# Shaping a minibinder against a tetratricopeptide repeat protein

The starting design is an 88-residue helical minibinder. Its first two helices, and the loop between them, lie against a tetratricopeptide repeat-containing protein from Enterobacterales.

Target: MPGLNPLIISKINEANNLYKDGDIDGAVKSYITILDELDEAPGGRYKSTEARLIVMSLYKIYFSREDFLLAKKWAEEAFKFDVPERATSELINLGAAHLKLGEFNEAYECFLKAYEKGNQRAFREEDPVNRHGFNRHLRVI

Starting binder: MTKEEIKEKLKEILKYIEENYDSLMELLKGPDGGMALSPLFDEVSAVADEAEEVDDLTEEEKEVVEYLKEFATGSIDALEKIKKILEK

Computed backbone of the complex, before any changes:
Amino acid sequence: MPGLNPLIISKINEANNLYKDGDIDGAVKSYITILDELDEAPGGRYKSTEARLIVMSLYKIYFSREDFLLAKKWAEEAFKFDVPERATSELINLGAAHLKLGEFNEAYECFLKAYEKGNQRAFREEDPVNRHGFNRHLRVI
Amino acid sequence: MTKEEIKEKLKEILKYIEENYDSLMELLKGPDGGMALSPLFDEVSAVADEAEEVDDLTEEEKEVVEYLKEFATGSIDALEKIKKILEK
Repeated sequence: MPGLNPLIISKINEANNLYKDGDIDGAVKSYITILDELDEAPGGRYKSTEARLIVMSLYKIYFSREDFLLAKKWAEEAFKFDVPERATSELINLGAAHLKLGEFNEAYECFLKAYEKGNQRAFREEDPVNRHGFNRHLRVI
Repeated sequence: MTKEEIKEKLKEILKYIEENYDSLMELLKGPDGGMALSPLFDEVSAVADEAEEVDDLTEEEKEVVEYLKEFATGSIDALEKIKKILEK
């Protein structure tokens, strides 16, 4: 995992402050501005740990605001990074977005892949809604 | 993973934490309580869970694994304790 640039981390926390203070549009603009800057660096954004963190933050913002089409978009964007073999968060996030959009087969596929990689760990420290949805889907199927 | 692969990944995680301590602490103390670190927490918890099943860890290595699991929940205290172990 590439190292963290303190200047970029400081900008991320400024965006986090905007979000916490209720300035959602300002936070999103700040995150996008940072991503655009990271695209100009050698290797582009998909080689940046900071960009990967930002993409996950954008997913969480749109998911918590119930904008599930945009949440799905950013959940899909996360797969453009060099995702570790044992990583399950990206699959759980995409599956959760699919579930909220009523795309049940796609959600099931994501959750099954996450379960194959990490078993119970994949769901241990995630949103309880995502864990609850996966268990109900397994029982029906 | 093999025992040797798990031990190597523990070393890589600890080196990463040592090298990026101030940035990790800034994010943990930030307004989102470290939620931006969720991709790192995913990897740390995966390795820590597998390491719990390794039968030849030293007592210090077991302690480190326990702190890594706490760190992956967003614990500032755990990150501080890891740093103290690394300074030895």

Helix 1 follows the target's N-terminal residues Met1, Pro2, Leu4 and Ile9, and the loop meets target Asn16. Helix 2 crosses target Leu53 and Met56, then presents acidic side chains to target Arg86, Arg121 and Arg124.

All structures and binding effects here are computed, not measured. Each mutant is built on, and compared with, the best design so far, called the baseline. Residues belong to the binder unless labelled as the target's.

## Asp32→Asn + Ala36→Gln + Glu50→Asp

Loop residue Asp32 rests on target Asn16. In helix 2, Ala36 scarcely reaches target Leu53 and Ser57, and Glu50 forms a salt bridge with target Arg86. The mutant is predicted to bind better and becomes the baseline.

Asn32 and Gln36 both hydrogen-bond to target Asn16, Gln36 also bonds to target Ser57, and Asp50 keeps the bridge. Amides, which both donate and accept hydrogen bonds, probably suit this polar patch, though no substitution is tested alone here.

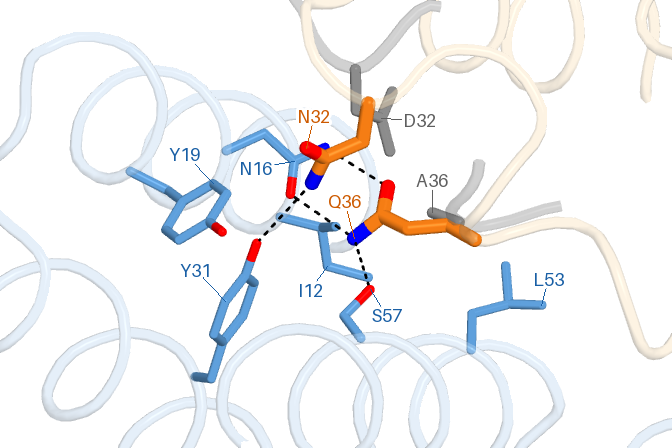
Ala36→Gln + Asp32→Asn near target Asn16 and Ser57, with old side chains gray, new ones orange and target residues blue. Throughout, dashed lines are the polar contacts of just the one model drawn; the text counts only contacts that most of the models share.

## Tyr16→Leu + Asn20→Asp + Ser38→Ala

In helix 1, Tyr16 covers target Met1, Pro2 and Gly3, bonding to that proline's backbone, while Asn20 bonds to the backbone of target Leu4. Ser38 in helix 2 grazes the target. Predicted binding is worse.

Asp20 keeps its backbone bond and Ala38 stays marginal, but Leu16 reaches only target Met1. Losing tyrosine's ring and hydroxyl is a plausible cause.

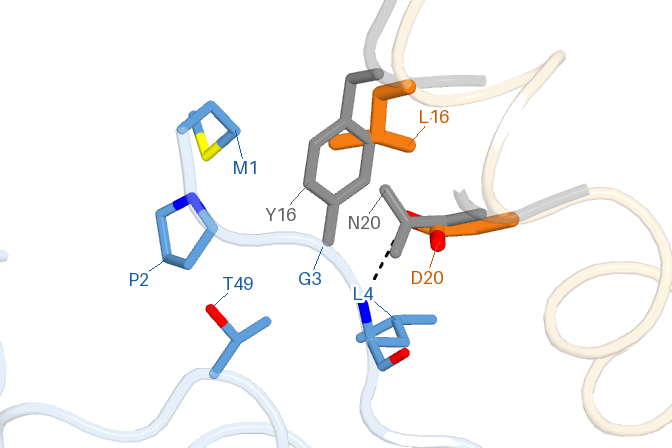
Tyr16→Leu + Asn20→Asp beside target Met1, Pro2 and Leu4.

## Asp42→Ile

Asp42, in helix 2, hydrogen-bonds to the backbone of target Thr88 and Ser89 and to that serine's side chain. With isoleucine, the design is predicted to bind worse.

Ile42 hardly meets the target. A carboxylate can accept bonds from exposed backbone amides at the start of a helix, a role that a hydrocarbon cannot fill and that likely matters here.

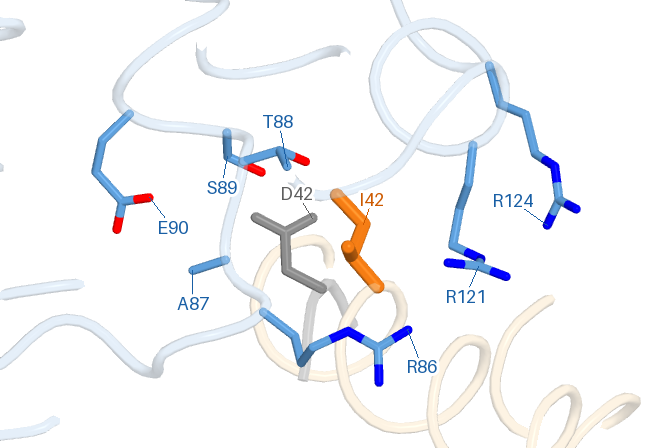
Asp42→Ile facing target Thr88 and Ser89.

## Leu27→Lys + Pro39→Arg + Phe41→His

Leu27 in helix 1 leans on target Ile9. In helix 2, Pro39 nestles against target Arg52, Leu53 and Met56, while Phe41 brushes target Arg124. This combination is predicted to bind far worse.

No reliable pose emerges, so new contacts cannot be read. Long, charged side chains may be poorly tolerated at these largely nonpolar sites.

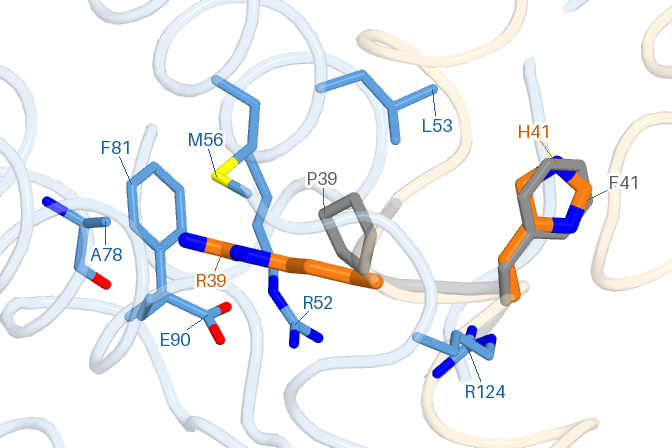
Pro39→Arg + Phe41→His laid onto the baseline pose, near target Arg52, Met56 and Arg124.

## Pro39→Lys

Here only the proline lying against target Arg52, Leu53 and Met56 changes. The prediction is for much worse binding.

Lys39 touches target Arg52 and Pro84 but leaves the leucine and methionine. The compact ring seems to fit that hydrophobic surface better than a flexible, charged chain.

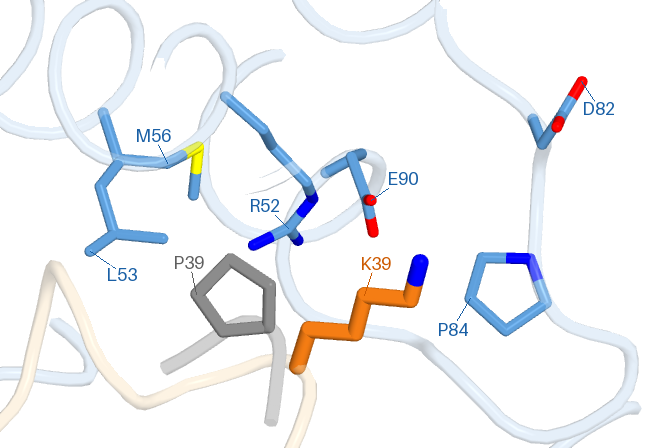
Pro39→Lys among target Arg52, Leu53, Met56 and Pro84.

## Pro31→Thr + Leu37→Asp + Pro39→Leu

Loop residue Pro31 contacts target Asn16, Asn17 and Lys20, while Leu37 joins Pro39 on target Leu53. The mutant is predicted to bind worse.

Thr31 makes little contact, and Leu39 retains only target Arg52. Asp37 gains a salt bridge to target Lys60 but sits near the like charge of target Glu125. The lost packing may outweigh the new bridge.

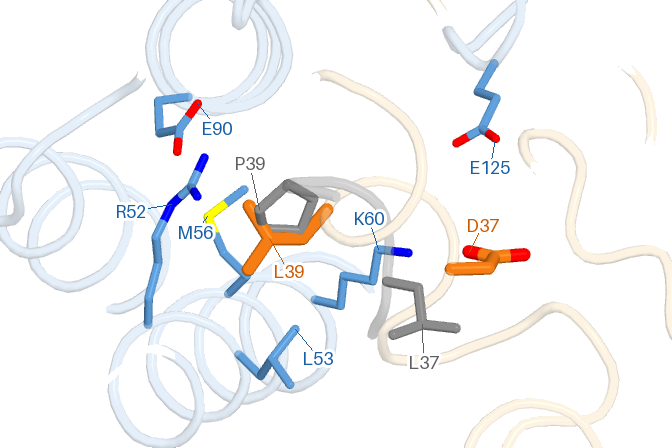
Pro39→Leu + Leu37→Asp near target Arg52, Leu53, Lys60 and Glu125.

## Glu26→Phe

Glu26 in helix 1 lies across target Ile9 and Asn13. Phenylalanine here is predicted to make binding worse.

Phe26 keeps only the asparagine contact, and Tyr16 and Pro39 each lose some packing. The bulky ring may disturb how the binder sits.

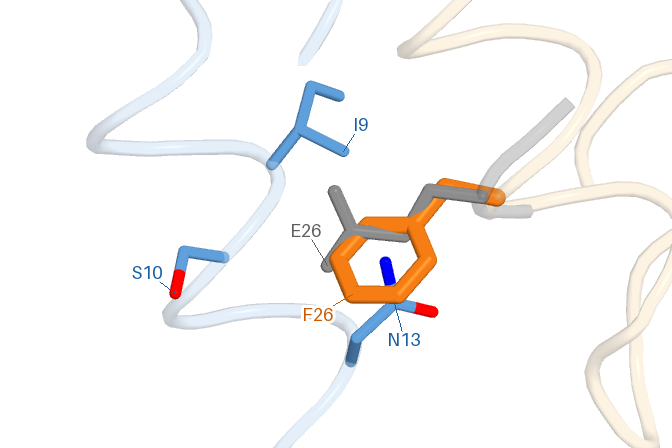
Glu26→Phe beside target Ile9 and Asn13.

## Ser23→Asp

Ser23, in helix 1, touches target Leu4 and Ile9. This mutant is predicted to bind far better, and Asp23 is carried forward.

Asp23 itself touches only target Ile9. Elsewhere, Pro31 gains target Tyr19, and Met35 gains target Met56 and Asn93. The binder may settle more closely, but the local contacts do not explain so large a gain.

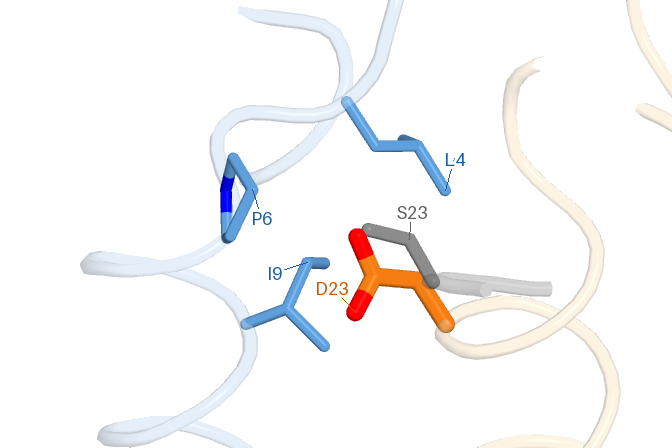
Ser23→Asp near target Leu4, Pro6 and Ile9.

## Glu26→Gln + Leu27→Tyr + Asp49→Gln

Glu26 now hydrogen-bonds to target Asn13, Leu27 rests on target Ile9, and Asp49 in helix 2 skims target Arg121. Far worse binding is predicted.

The binder cannot be placed with confidence. Tyrosine may be too large for position 27, but its effect cannot be separated from the others.

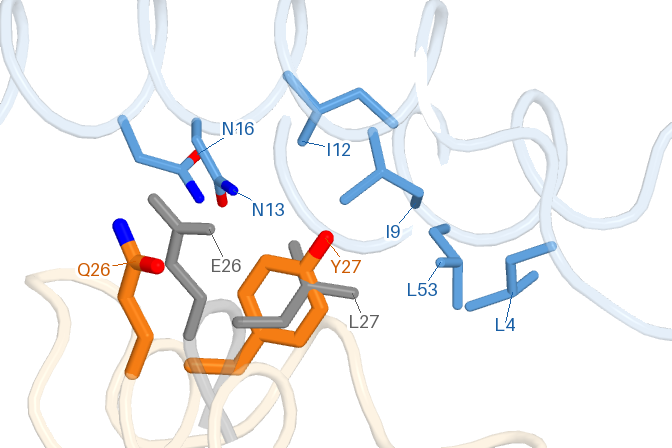
Leu27→Tyr + Glu26→Gln by target Ile9, Ile12 and Asn13.

## Pro39→Ala + Glu43→Lys + Glu53→Asp

Along helix 2, Pro39 occupies its hydrophobic patch, Glu43 just reaches target Met1, and Glu53 has no lasting contact. Together the substitutions are predicted to make binding much worse.

Ala39 loses target Leu53 and Met56, while Lys43 and Asp53 remain peripheral. This suggests that small size alone cannot replace proline's shape.

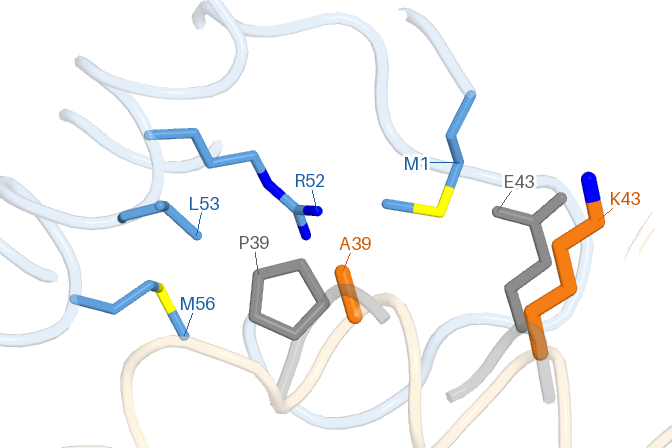
Pro39→Ala + Glu43→Lys with target Met1, Arg52, Leu53 and Met56.

## Tyr16→Leu + Glu26→Thr + Asp50→Gln

Tyr16 bonds to the backbone of target Pro2, Glu26 bonds to target Asn13, and Asp50 pairs with target Arg86. The resulting design is predicted to bind worse.

These polar interactions all disappear, although Leu16 still touches target Met1 and Thr26 target Asn13. Any of the losses could contribute.

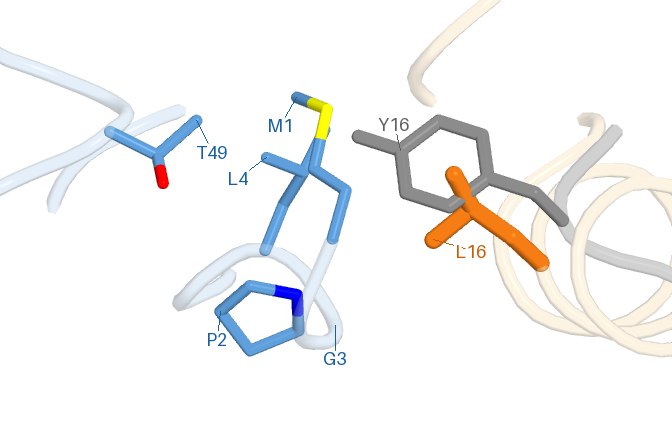
Tyr16→Leu beside target Met1 and Pro2.

## Gln36→Ser

Gln36 hydrogen-bonds to target Asn16 and Ser57 while lying against target Leu53. With serine, predicted binding is far worse.

Ser36 forms neither bond, and neighbouring Met35 loses target Met56 and Tyr59. Polarity alone appears insufficient: the side chain probably needs glutamine's reach.

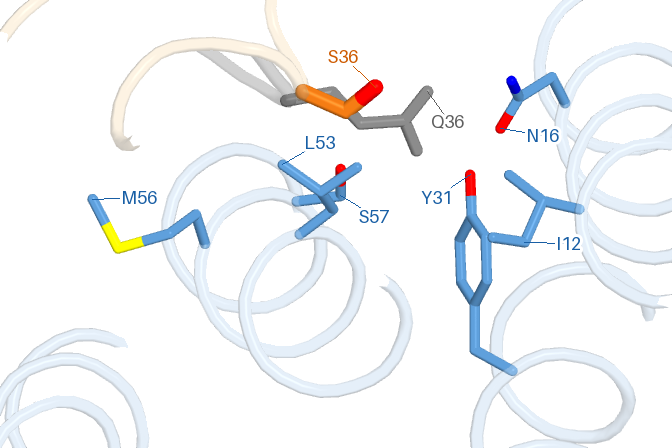
Gln36→Ser facing target Asn16, Leu53 and Ser57.

## Asp23→Glu + Gln36→Glu + Asp42→Val

Asp23 touches target Ile9, Gln36 links target Asn16 and Ser57, and Asp42 bonds to target Thr88 and Ser89. This mutant is predicted to bind far worse.

The pose shifts. Glu23 adds target Leu4 and Pro6, but Glu36 loses the bond to target Ser57, and Val42 makes little contact. The lost hydrogen bonds are a likely cause.

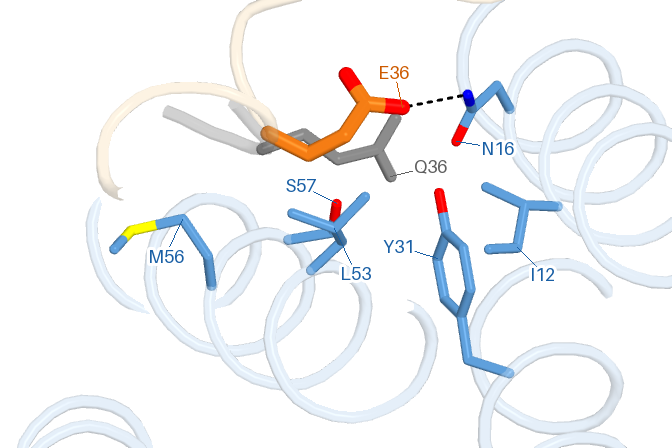
Gln36→Glu near target Asn16, Leu53 and Ser57.

## Gly30→Ser

Gly30 sits in the loop without a persistent target contact. The serine mutant is predicted to bind much worse.

Ser30 gains a hydrogen bond to target Asn16, yet Pro31 loses that residue, Met35 loses target Asn93, and Pro39 loses target Leu53. Glycine allows backbone angles that other residues resist, so it may shape the loop for its neighbours.

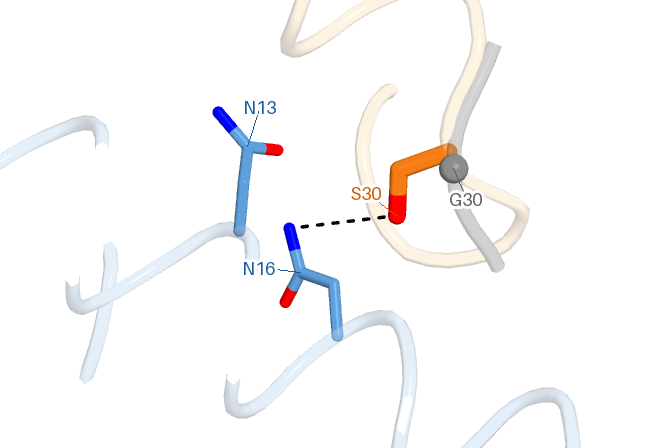
Gly30→Ser beside target Asn13 and Asn16.

## Asn32→Arg + Pro39→Lys + Glu43→Lys

Asn32 now rests on target Lys60, Pro39 meets target Arg52, Leu53 and Met56, and Glu43 grazes target Met1. Binding is predicted to be far worse.

There is no dependable pose to inspect. Pro39→Lys was already damaging alone, and arginine near target Lys60 may add repulsion.

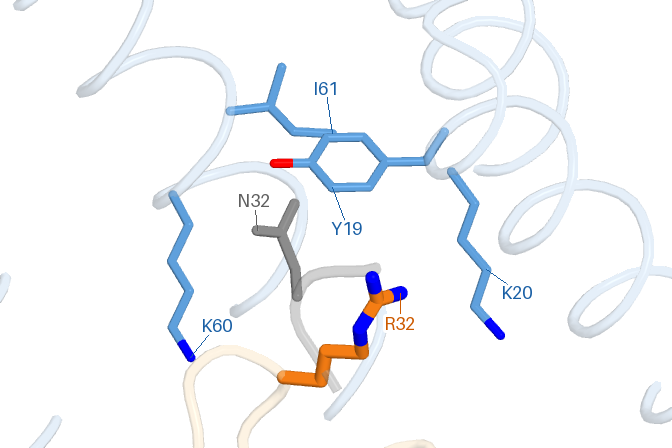
Asn32→Arg near target Tyr19, Lys20 and Lys60.

## Met35→Ile + Leu40→Met + Glu53→Gln

In helix 2, Met35 spans target Met56, Tyr59, Lys60 and Asn93, Leu40 touches target Met1, and Glu53 has no regular partner. Predicted binding is about the same, so the baseline stands.

Ile35 keeps only target Lys60, while Met40 adds target Leu53. The loss and gain may offset each other.

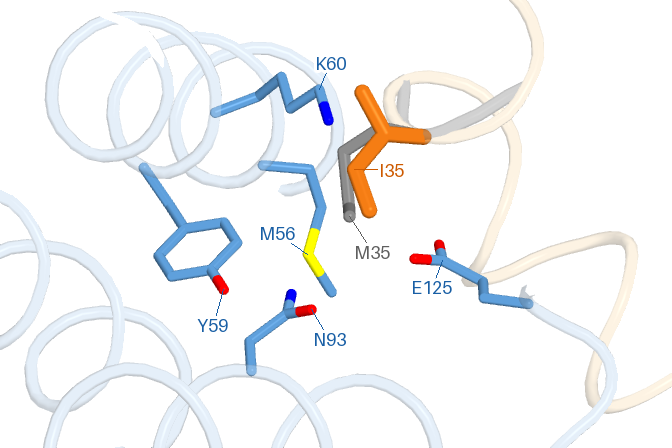
Met35→Ile among target Met56, Tyr59, Lys60 and Asn93.

## Glu26→Lys + Leu40→Ile + Ala48→Val

Glu26 bonds to target Asn13, Leu40 meets target Met1, and Ala48 in helix 2 has no consistent contact. The mutant is predicted to bind better, and all three substitutions enter the baseline.

Ile40 touches both target Met1 and Leu53. Lys26 stays against target Asn13 without the bond, and Val48 remains off the interface. Leu27 gains target Ile12, and Asp23 gains target Leu4 and Pro6. Broader nonpolar packing may be responsible, though no single substitution can be credited.

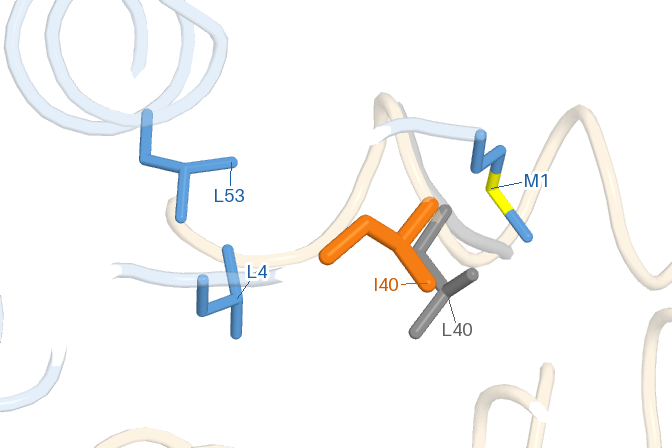
Leu40→Ile near target Met1, Leu4 and Leu53.

## Pro39→Asp

Pro39 still sits against target Arg52, Leu53 and Met56. With aspartate there, the design is predicted to bind far worse.

Asp39 forms a salt bridge with target Arg52 and touches target Pro84, but leaves the hydrophobic pair and approaches target Glu90. Since either charge fares badly here, lost packing is the likelier common cause.

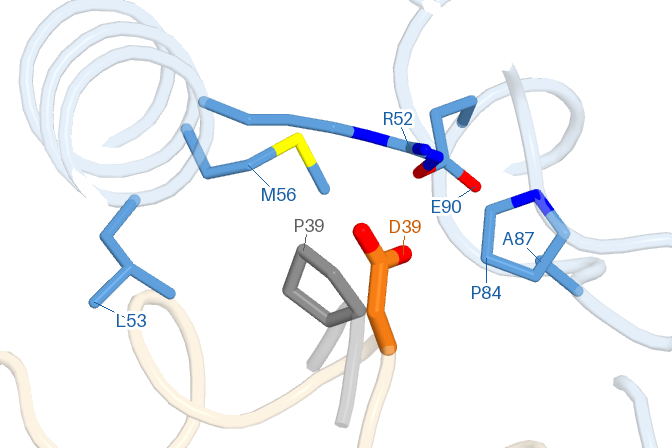
Pro39→Asp among target Arg52, Leu53, Met56 and Glu90.

## Met35→Leu + Ile40→Val + Asp50→Lys

Met35 extends across target Met56, Tyr59 and Lys60 to target Asn93, Ile40 contacts target Met1 and Leu53, and Asp50 pairs with target Arg86. Worse binding is predicted.

Leu35 misses the asparagine, Val40 only brushes target Met1, and Lys50 finds no stable partner. Shorter reach and the broken salt bridge could both matter.

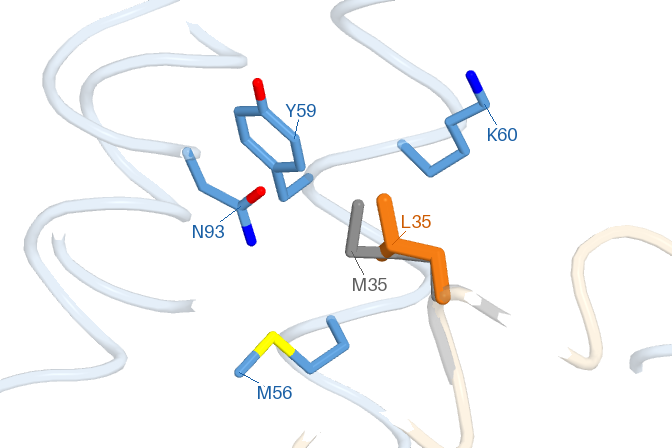
Met35→Leu beside target Met56, Tyr59, Lys60 and Asn93.

## The resulting design

The best design carries Ser23→Asp + Glu26→Lys + Asp32→Asn + Ala36→Gln + Leu40→Ile + Ala48→Val + Glu50→Asp. It is predicted to bind far better than the start, with a confidently modelled interface.

Final binder: MTKEEIKEKLKEILKYIEENYDDLMKLLKGPNGGMQLSPIFDEVSAVVDDAEEVDDLTEEEKEVVEYLKEFATGSIDALEKIKKILEK

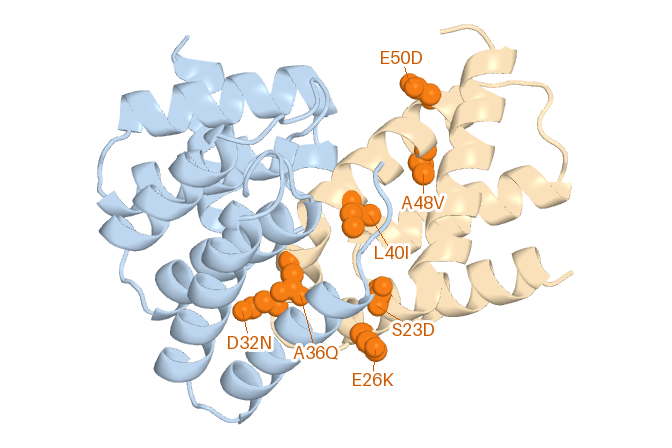
The final complex, with the target pale blue, the binder pale orange and side chains that differ from the start as orange spheres.

## What this target wants from a binder

Single substitutions give the clearest lessons. The predictions favor proline at 39 against target Leu53 and Met56, a long amide at 36 linking target Asn16 and Ser57, and aspartate at 42 bonding to target Thr88 and Ser89. They also favor aspartate at 23 and glycine at 30, although direct contacts explain neither well.

Combined substitutions give more tentative support to tyrosine at 16 and leucine at 27 along the target's N-terminal stretch, sizeable hydrophobic side chains at 35 and 40, and an acid at 50 facing target Arg86.

The predictions argue against charge at 39, a short side chain at 36, a hydrocarbon at 42 and phenylalanine at 26. A new hydrogen bond or salt bridge appears to be a poor trade when it costs the packing around target Leu53.